The target was a DUF7768 domain-containing protein.

Target sequence: MPSDRGRDAVEPEEAPPAPLTAPGDLPAGGKSAEDILASIFSPVPEASPLEQLEQTLRHPKKLIYIAMSNRNFYWRMHVSKVVLDEGYVPINPFMLFDYYLLHTVPKQLVREAINNLLSRCDEVWVFGTMSLGVKVQVGIARRLKKPLRFYDIADLPEQVYRISEKLAQEEGRD

Starting nanobody (both chains numbered sequentially): DVQLQASGGGSVQAGGSLRLSCVASQNLDDDWYLGWYRQVPGSQRERVALIHDGRTRYAGSVEGRFTISRDNAKNSIYLQMNNLKPEDSAVYYCRAKKYPPYWGQGTQVTVSS

Predicted complex (target, then binder):
Amino acid sequence: MPSDRGRDAVEPEEAPPAPLTAPGDLPAGGKSAEDILASIFSPVPEASPLEQLEQTLRHPKKLIYIAMSNRNFYWRMHVSKVVLDEGYVPINPFMLFDYYLLHTVPKQLVREAINNLLSRCDEVWVFGTMSLGVKVQVGIARRLKKPLRFYDIADLPEQVYRISEKLAQEEGRD
Amino acid sequence: DVQLQASGGGSVQAGGSLRLSCVASQNLDDDWYLGWYRQVPGSQRERVALIHDGRTRYAGSVEGRFTISRDNAKNSIYLQMNNLKPEDSAVYYCRAKKYPPYWGQGTQVTVSS
């Protein structure tokens, strides 16, 4: 299956301007995205940037490669939030390689970059349908002996369920 | 926006059957996740049955008794409920999701002993 189905999927420009999660998840009149980003990247009074880095290096968090079909591109941030909520670092190729890069960079280079990201992540988590492309990435993860997790995303935006590998491999999933 | 109209609920004695219907305001191709969910007051909605890309899944408590189906020509989703039990009593909602989800208004099912 071609991995470039993401360019033909219903993108945010087709999708309703609805919230990234269920209605009411983001309160009206809250801080703007710019204000939130500024608060994240501003120095905190209690710790310098160097002190923060040293704390991170003492307690490194796992990098989680997110494997998902381009059919689920709309949900890329929702599944990445699942990884963050578990306390890990999400590496989602659909959030790293947007449409500009997909249209202007040869597909082989993008595939090589994605494979490099996968090889450097600590675990691979599969969200939703195991398309042909996702099955290939699962195969790579197994060859590299990376832990795998599987999630049912049919009930997004409300819920995401961890499921067994056997259940994820059976037809009728997602 | 998609509008969903659920119907077919009612009262039935244990062991009986009901068929729920849900009519959508537009065509729902195989990429849509179509499902039936139920809710008892004070509880969260739980998924009862799901159909996506021609494949079905069921909650363990209803497997073998309930059947989800669809009719693309009629933009309709069905839930055939057989061998009903008092614990199946709930408001049943249909749901259609491709991106944001859409919900039907619900239809009450009441199963008496």
């Amino acid at each position: 299956m071609p991995s470039d189905r993401g360019r033909d999927a219903v993108e945010p420009e087709e999708a309703p301007p609805a919230p990234l999660t269920a209605p009411g998840d983001l309160p009206a009149g809250g801080k703007s995205a710019e204000d939130i980003l500024a608060s994240i990247f501003s120095p905190v009074p209690e710790a310098s940037p160097l002190e923060q880095l040293e704390q991170t290096l003492r307690h490194p968090k796992k990098l989680i490669y997110i494997a998902m079909s381009n059919r689920n591109f709309y949900w890329r941030m929702h599944v990445s939030k699942v990884v963050l909520d578990e306390g890990y670092v999400p590496i989602n190729p659909f959030m790293l390689f947007d449409y500009y890069l997909l249209h202007t960079v040869p597909k082989q280079l993008v595939r090589e970059a994605i494979n490099n990201l996968l090889s450097r992540c600590d675990e691979v988590w599969v969200f939703g349908t195991m398309s042909l492309g996702v099955k290939v990435q699962v195969g790579i993860a197994r060859r590299l002996k990376k832990p795998l997790r599987f999630y049912d995303i049919a009930d997004l935006p409300e819920q995401v369920y961890r499921i067994s590998e056997k259940l994820a491999q059976e037809e009728g999933r997602d | 926006d998609v509008q969903l109209q659920a119907s077919g609920g009612g009262s039935v004695q244990a062991g009986g059957s009901l068929r729920l219907s849900c009519v959508a305001s537009q065509n729902l191709d195989d990429d849509w996740y179509l499902g039936w969910y139920r809710q008892v007051p004070g509880s969260q909605r739980e998924r009862v049955a799901l159909i996506h890309d021609g494949r079905t899944r069921y909650a363990g408590s209803v497997e073998g008794r309930f059947t989800i189906s669809r009719d693309n020509a009629k933009n309709s989703i069905y839930l055939q409920m057989n061998n009903l039990k008092p614990e199946d009593s709930a408001v049943y909602y249909c749901r259609a999701k491709k991106y944001p989800p859409y919900w039907g208004q619900g239809t009450q099912v009441t199963v008496s002993s």

All structures and effects described here were computed, and none was measured experimentally.

## Step 1: positions 57 and 99

R57→G with Y99→L was likely a setback for binding. In the starting design, which was the first reference, CDR2 residue R57 formed a salt bridge with target D152, and Y99 in CDR3 lay against target Y74. The pair removed a charge and an aromatic ring together, and the variant could not be placed reliably.

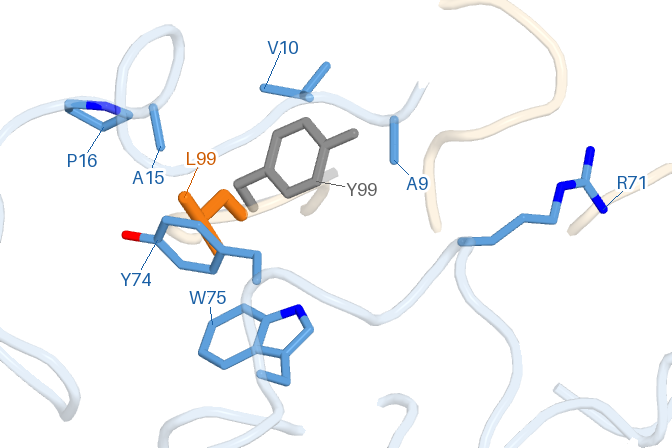
Y99→L near target Y74 and W75, with the old side chain gray, the new one orange and target residues blue. Dashes in these pictures mark polar contacts in a single prediction; the text follows the consensus of the predictions, so the two can differ.

## Step 2: positions 99 and 100

Versus the reference, the Y99→F, P100→L variant was predicted to bind about equally well. In a shifted pose, F99 still met target Y74, suggesting that this contact needed no hydroxyl. L100 lost the proline's faint contacts with target P16 and Y74. Neither substitution was kept.

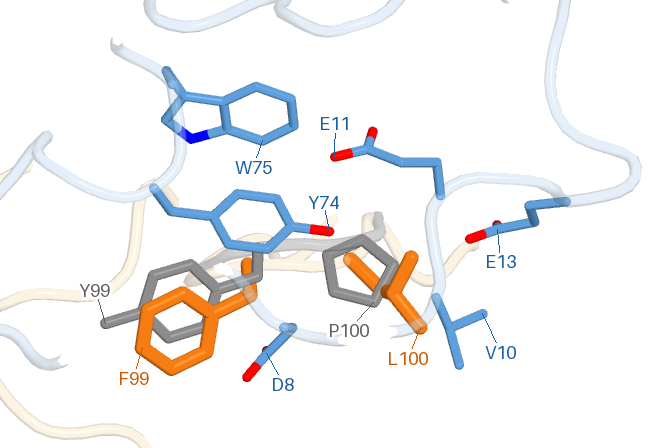
Y99→F and P100→L near target Y74 and W75.

## Step 3: positions 52 and 57

Once H52→R and R57→Y were made in CDR2, the binder was expected to grip more tightly. H52 had only grazed target T129, whereas R52, in a new pose, hydrogen-bonded to target N72 despite the nearby positive charge of target R71. Y57 gave up the salt bridge to target D152 and found no stable partner. The new hydrogen bond may have contributed, but neither substitution was tested alone. This variant became the reference.

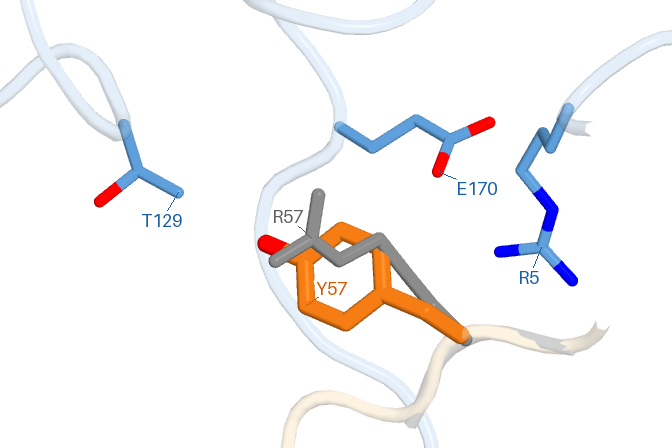
R57→Y with target R5, T129 and E170.

## Step 4: positions 30, 100 and 101

D30→Q, P100→M and P101→I gave a worse predicted binder. D30 (CDR1) and P100 had only brushed target R71 and Y74, respectively, while P101 rested on target P157. No dependable pose emerged, possibly because replacing both prolines loosened CDR3. The reference stood.

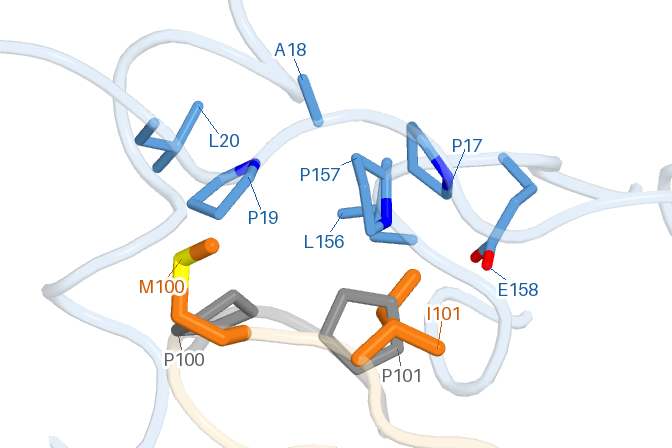
P100→M and P101→I near target L156, P157 and E158.

## Step 5: positions 52 and 97

R52→T with K97→Q probably weakened binding. T52 hydrogen-bonded to target R71 instead of N72. In CDR3, K97 had lain along target W75 and bonded to the backbone of I153, A154 and L156; Q97 retained only W75 and L156. Neighboring binder residues gained contacts with W75, but a neutral amide may have suited the backbone carbonyls less well than lysine's charged amine. The pair was dropped.

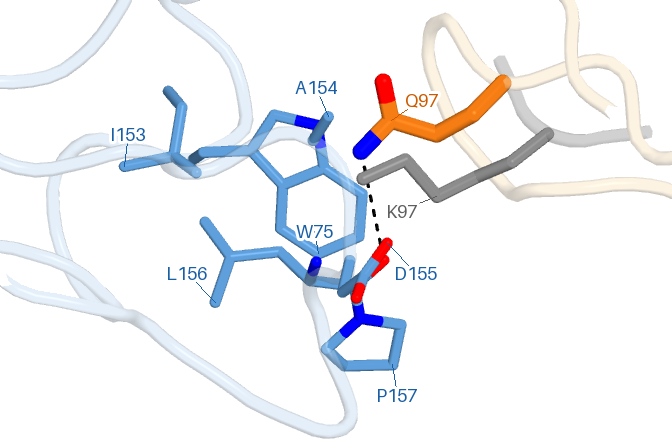
K97→Q beside target W75, I153, A154 and L156.

## Step 6: positions 52 and 54

Compared with the reference, the R52→K, G54→N variant was probably the weaker binder. K52 remained near target R71 but lost the hydrogen bond to N72, plausibly leaving repulsion without compensation. N54, also in CDR2, lost the glycine's light contact with target R173 and D174. The reference was unchanged, although binder W103 had gained a hydrogen bond to target E158.

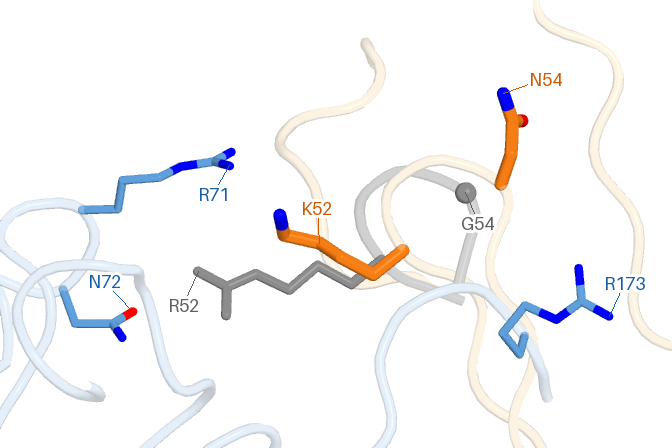
R52→K and G54→N near target R71, N72 and R173.

## Step 7: positions 33, 56 and 58

With Y33→Q, T56→Y and Y58→L in place, the binder was predicted to hold the target far more tightly. Q33 in CDR1 preserved the contact with target A154, and its amide added a backbone hydrogen bond. In CDR2, Y56 made a main-chain hydrogen bond with target R173 and leaned on D174, where threonine had been idle. L58 lost a marginal contact with target R5.

As the pose moved, binder Y57 settled onto target E171 and G172, and binder E63 paired with target R173. Salt bridges from binder D31 to target R71 and binder R95 to target D155 disappeared. Closer engagement of the target's C-terminal tail may have outweighed these losses. All three substitutions were carried forward.

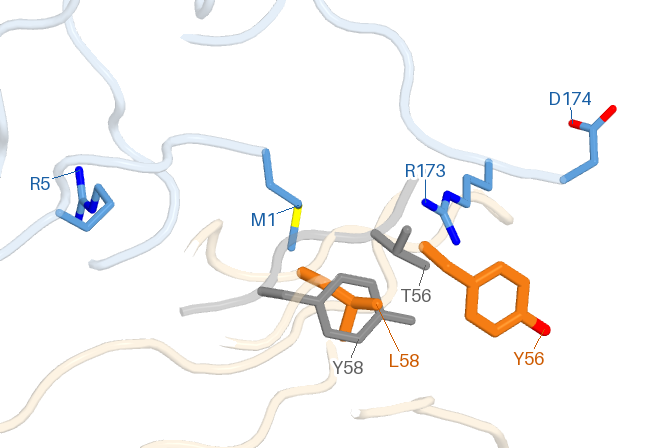
T56→Y and Y58→L with target R5, R173 and D174.

## Step 8: positions 55 and 95

R55→W with R95→K lowered predicted binding sharply. R55 in CDR2 had engaged the target tail from E171 to D174. R95 in CDR3 had bonded to the backbone of target A154 and L156 and paired with E158. Tryptophan lacks the charge and lysine the branched hydrogen-bonding group of arginine, so either could have mattered. The variant's placement was uncertain, and it was discarded.

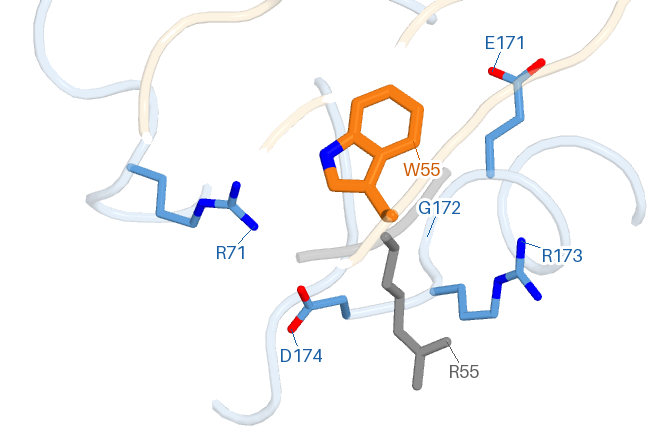
R55→W beside target E171, G172, R173 and D174.

## Step 9: positions 50, 58 and 99

L50→I, L58→Y and Y99→T were likely a major setback, yielding no trustworthy pose. L50 in CDR2 had only skimmed target A154, and L58 had no consistent partner. Threonine removed the ring facing target Y74, as leucine had in step 1, hinting at an aromatic preference there. The reference was retained.

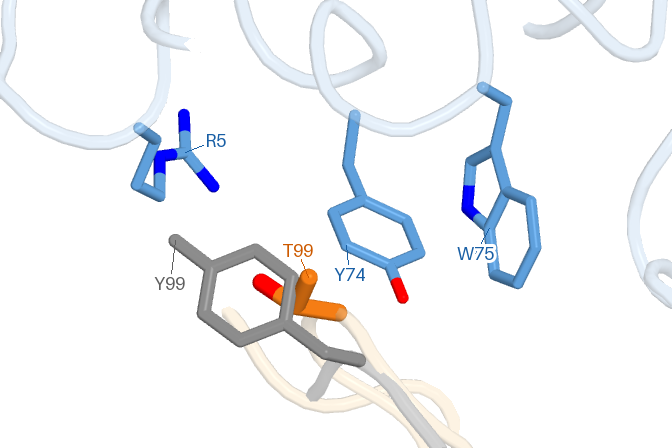
Y99→T near target Y74 and W75.

## Step 10: positions 33 and 57

Against the reference, the Q33→M, Y57→R variant was predicted to be the weaker binder. M33 lost the hydrogen bond to target A154 and scarcely reached it. R57 exchanged tyrosine's contacts with target E171 and G172 for salt bridges to D152 and E170, while binder R55 came away from target G172 and R173. The added ion pairs apparently did not compensate, and the variant was set aside.

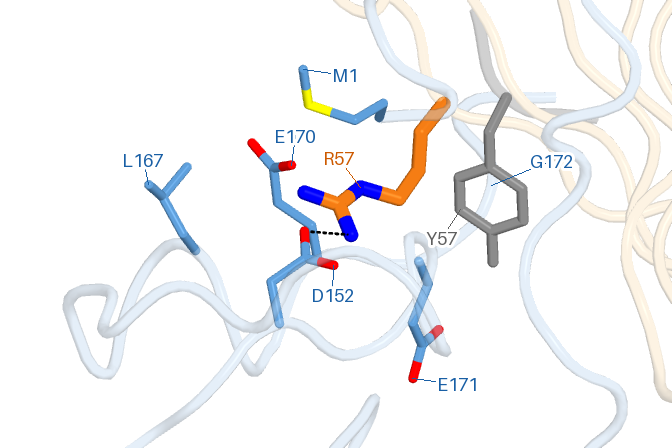
Y57→R among target D152, E170, E171 and G172.

## Step 11: positions 56 and 97

Once Y56→L and K97→R were made, the modelled grip was far looser. R97 reproduced lysine's contacts with target W75, A154 and L156. L56 lost the bond to target R173 and only grazed D174, while binder Y57 and E63 lost contacts with the tail. The visible losses thus lay along the tail, although the bulkier R97 could have helped shift the pose. Neither substitution was adopted.

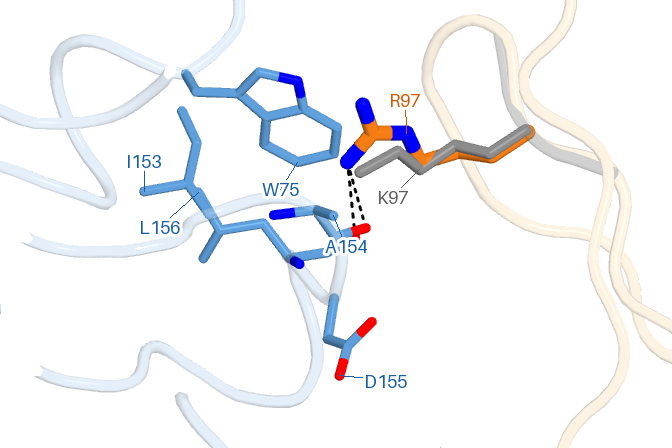
K97→R beside target W75, A154 and L156.

## Step 12: positions 95 and 99

R95→Y and Y99→W produced a much worse predicted binder, with no reliable placement. Tyrosine could not supply the positive charge facing target E158, and tryptophan put a larger ring where Y99 had met target Y74. Their effects could not be separated, and the reference stood.

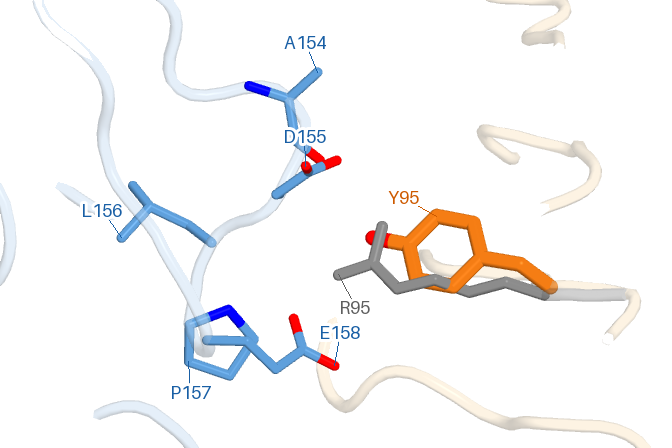
R95→Y near target A154, D155, L156 and E158.

## Step 13: positions 50, 53 and 55

L50→I, D53→Y and R55→Y, all in CDR2, likely impaired binding severely. The tyrosines removed the charges that had paired D53 with target R71 and R55 with target D174, while isoleucine altered a marginal contact with target A154. The pose was too uncertain to show which mattered, and nothing was kept.

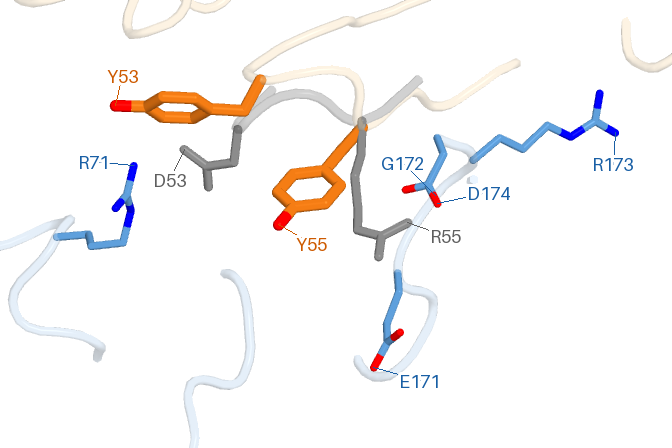
D53→Y and R55→Y near target R71, R173 and D174.

## Step 14: positions 55 and 56

Relative to the reference, the R55→H, Y56→T variant was probably the stronger binder. H55 merely rested against target E171, without arginine's polar bonds, and T56 made no lasting contact. In the altered pose, binder R47 and R52 gained hydrogen bonds to the backbone of target G172 and R71, respectively, but binder E63 lost its salt bridge to target R173. The contacts did not clearly explain the gain, though evidently neither R55 nor Y56 was indispensable. This variant became the reference.

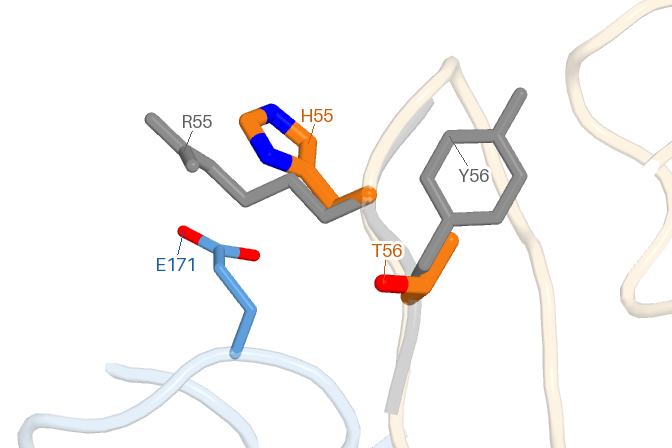
R55→H and Y56→T with target E171.

## Step 15: positions 31 and 57

With D31→T and Y57→L, the binder was expected to grip far more loosely, and no convincing pose was found. D31 had no regular partner in the reference, whereas Y57 covered target G172 and R173. Losing that flat ring was the more apparent explanation, though it was not isolated. The pair was rejected.

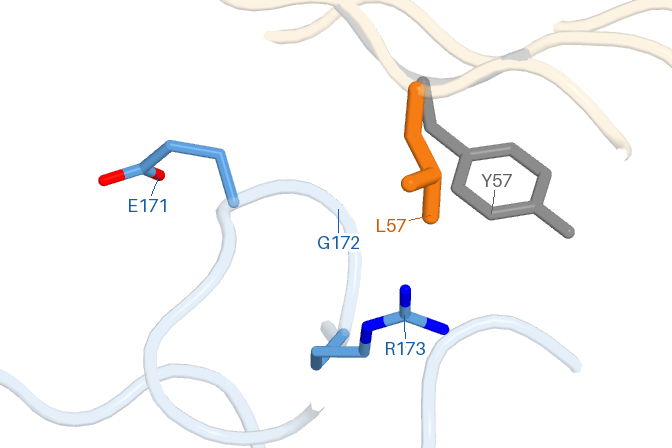
Y57→L beside target E171, G172 and R173.

## Final design and target preferences

The step 14 variant was the best overall, with a confidently modelled interface and far stronger predicted binding than the start. It carried Y33→Q, H52→R, R55→H, R57→Y and Y58→L.

Final sequence: DVQLQASGGGSVQAGGSLRLSCVASQNLDDDWQLGWYRQVPGSQRERVALIRDGHTYLAGSVEGRFTISRDNAKNSIYLQMNNLKPEDSAVYYCRAKKYPPYWGQGTQVTVSS

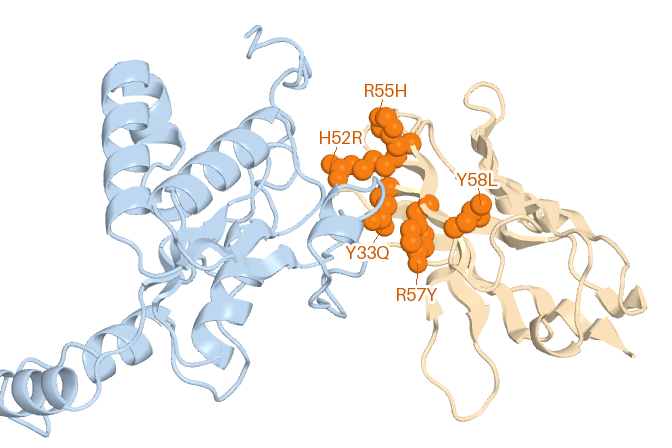
The final complex, with the target pale blue, the binder pale orange and side chains differing from the start as orange spheres.

The predictions favored hydrogen-bond donors and positive charge facing the target's acidic D152–E158 loop. Binder Q33, R95 and K97 bonded to its backbone, R95 also paired with target E158, and framework Y37 and R47 engaged target D155. Rings suited the adjacent surfaces, with binder P101 on target P157 and tyrosine or phenylalanine at binder position 99 against target Y74.

In CDR2, the models favored arginine at 52, reaching target R71, N72 and D174, and histidine at 55 with tyrosine at 57 against the target's tail. They argued against large aromatics at 55, replacing R95 or K97, removing the ring at 99, and trading Y57 for extra salt bridges. Because substitutions were always combined, these single-position preferences remained inferences.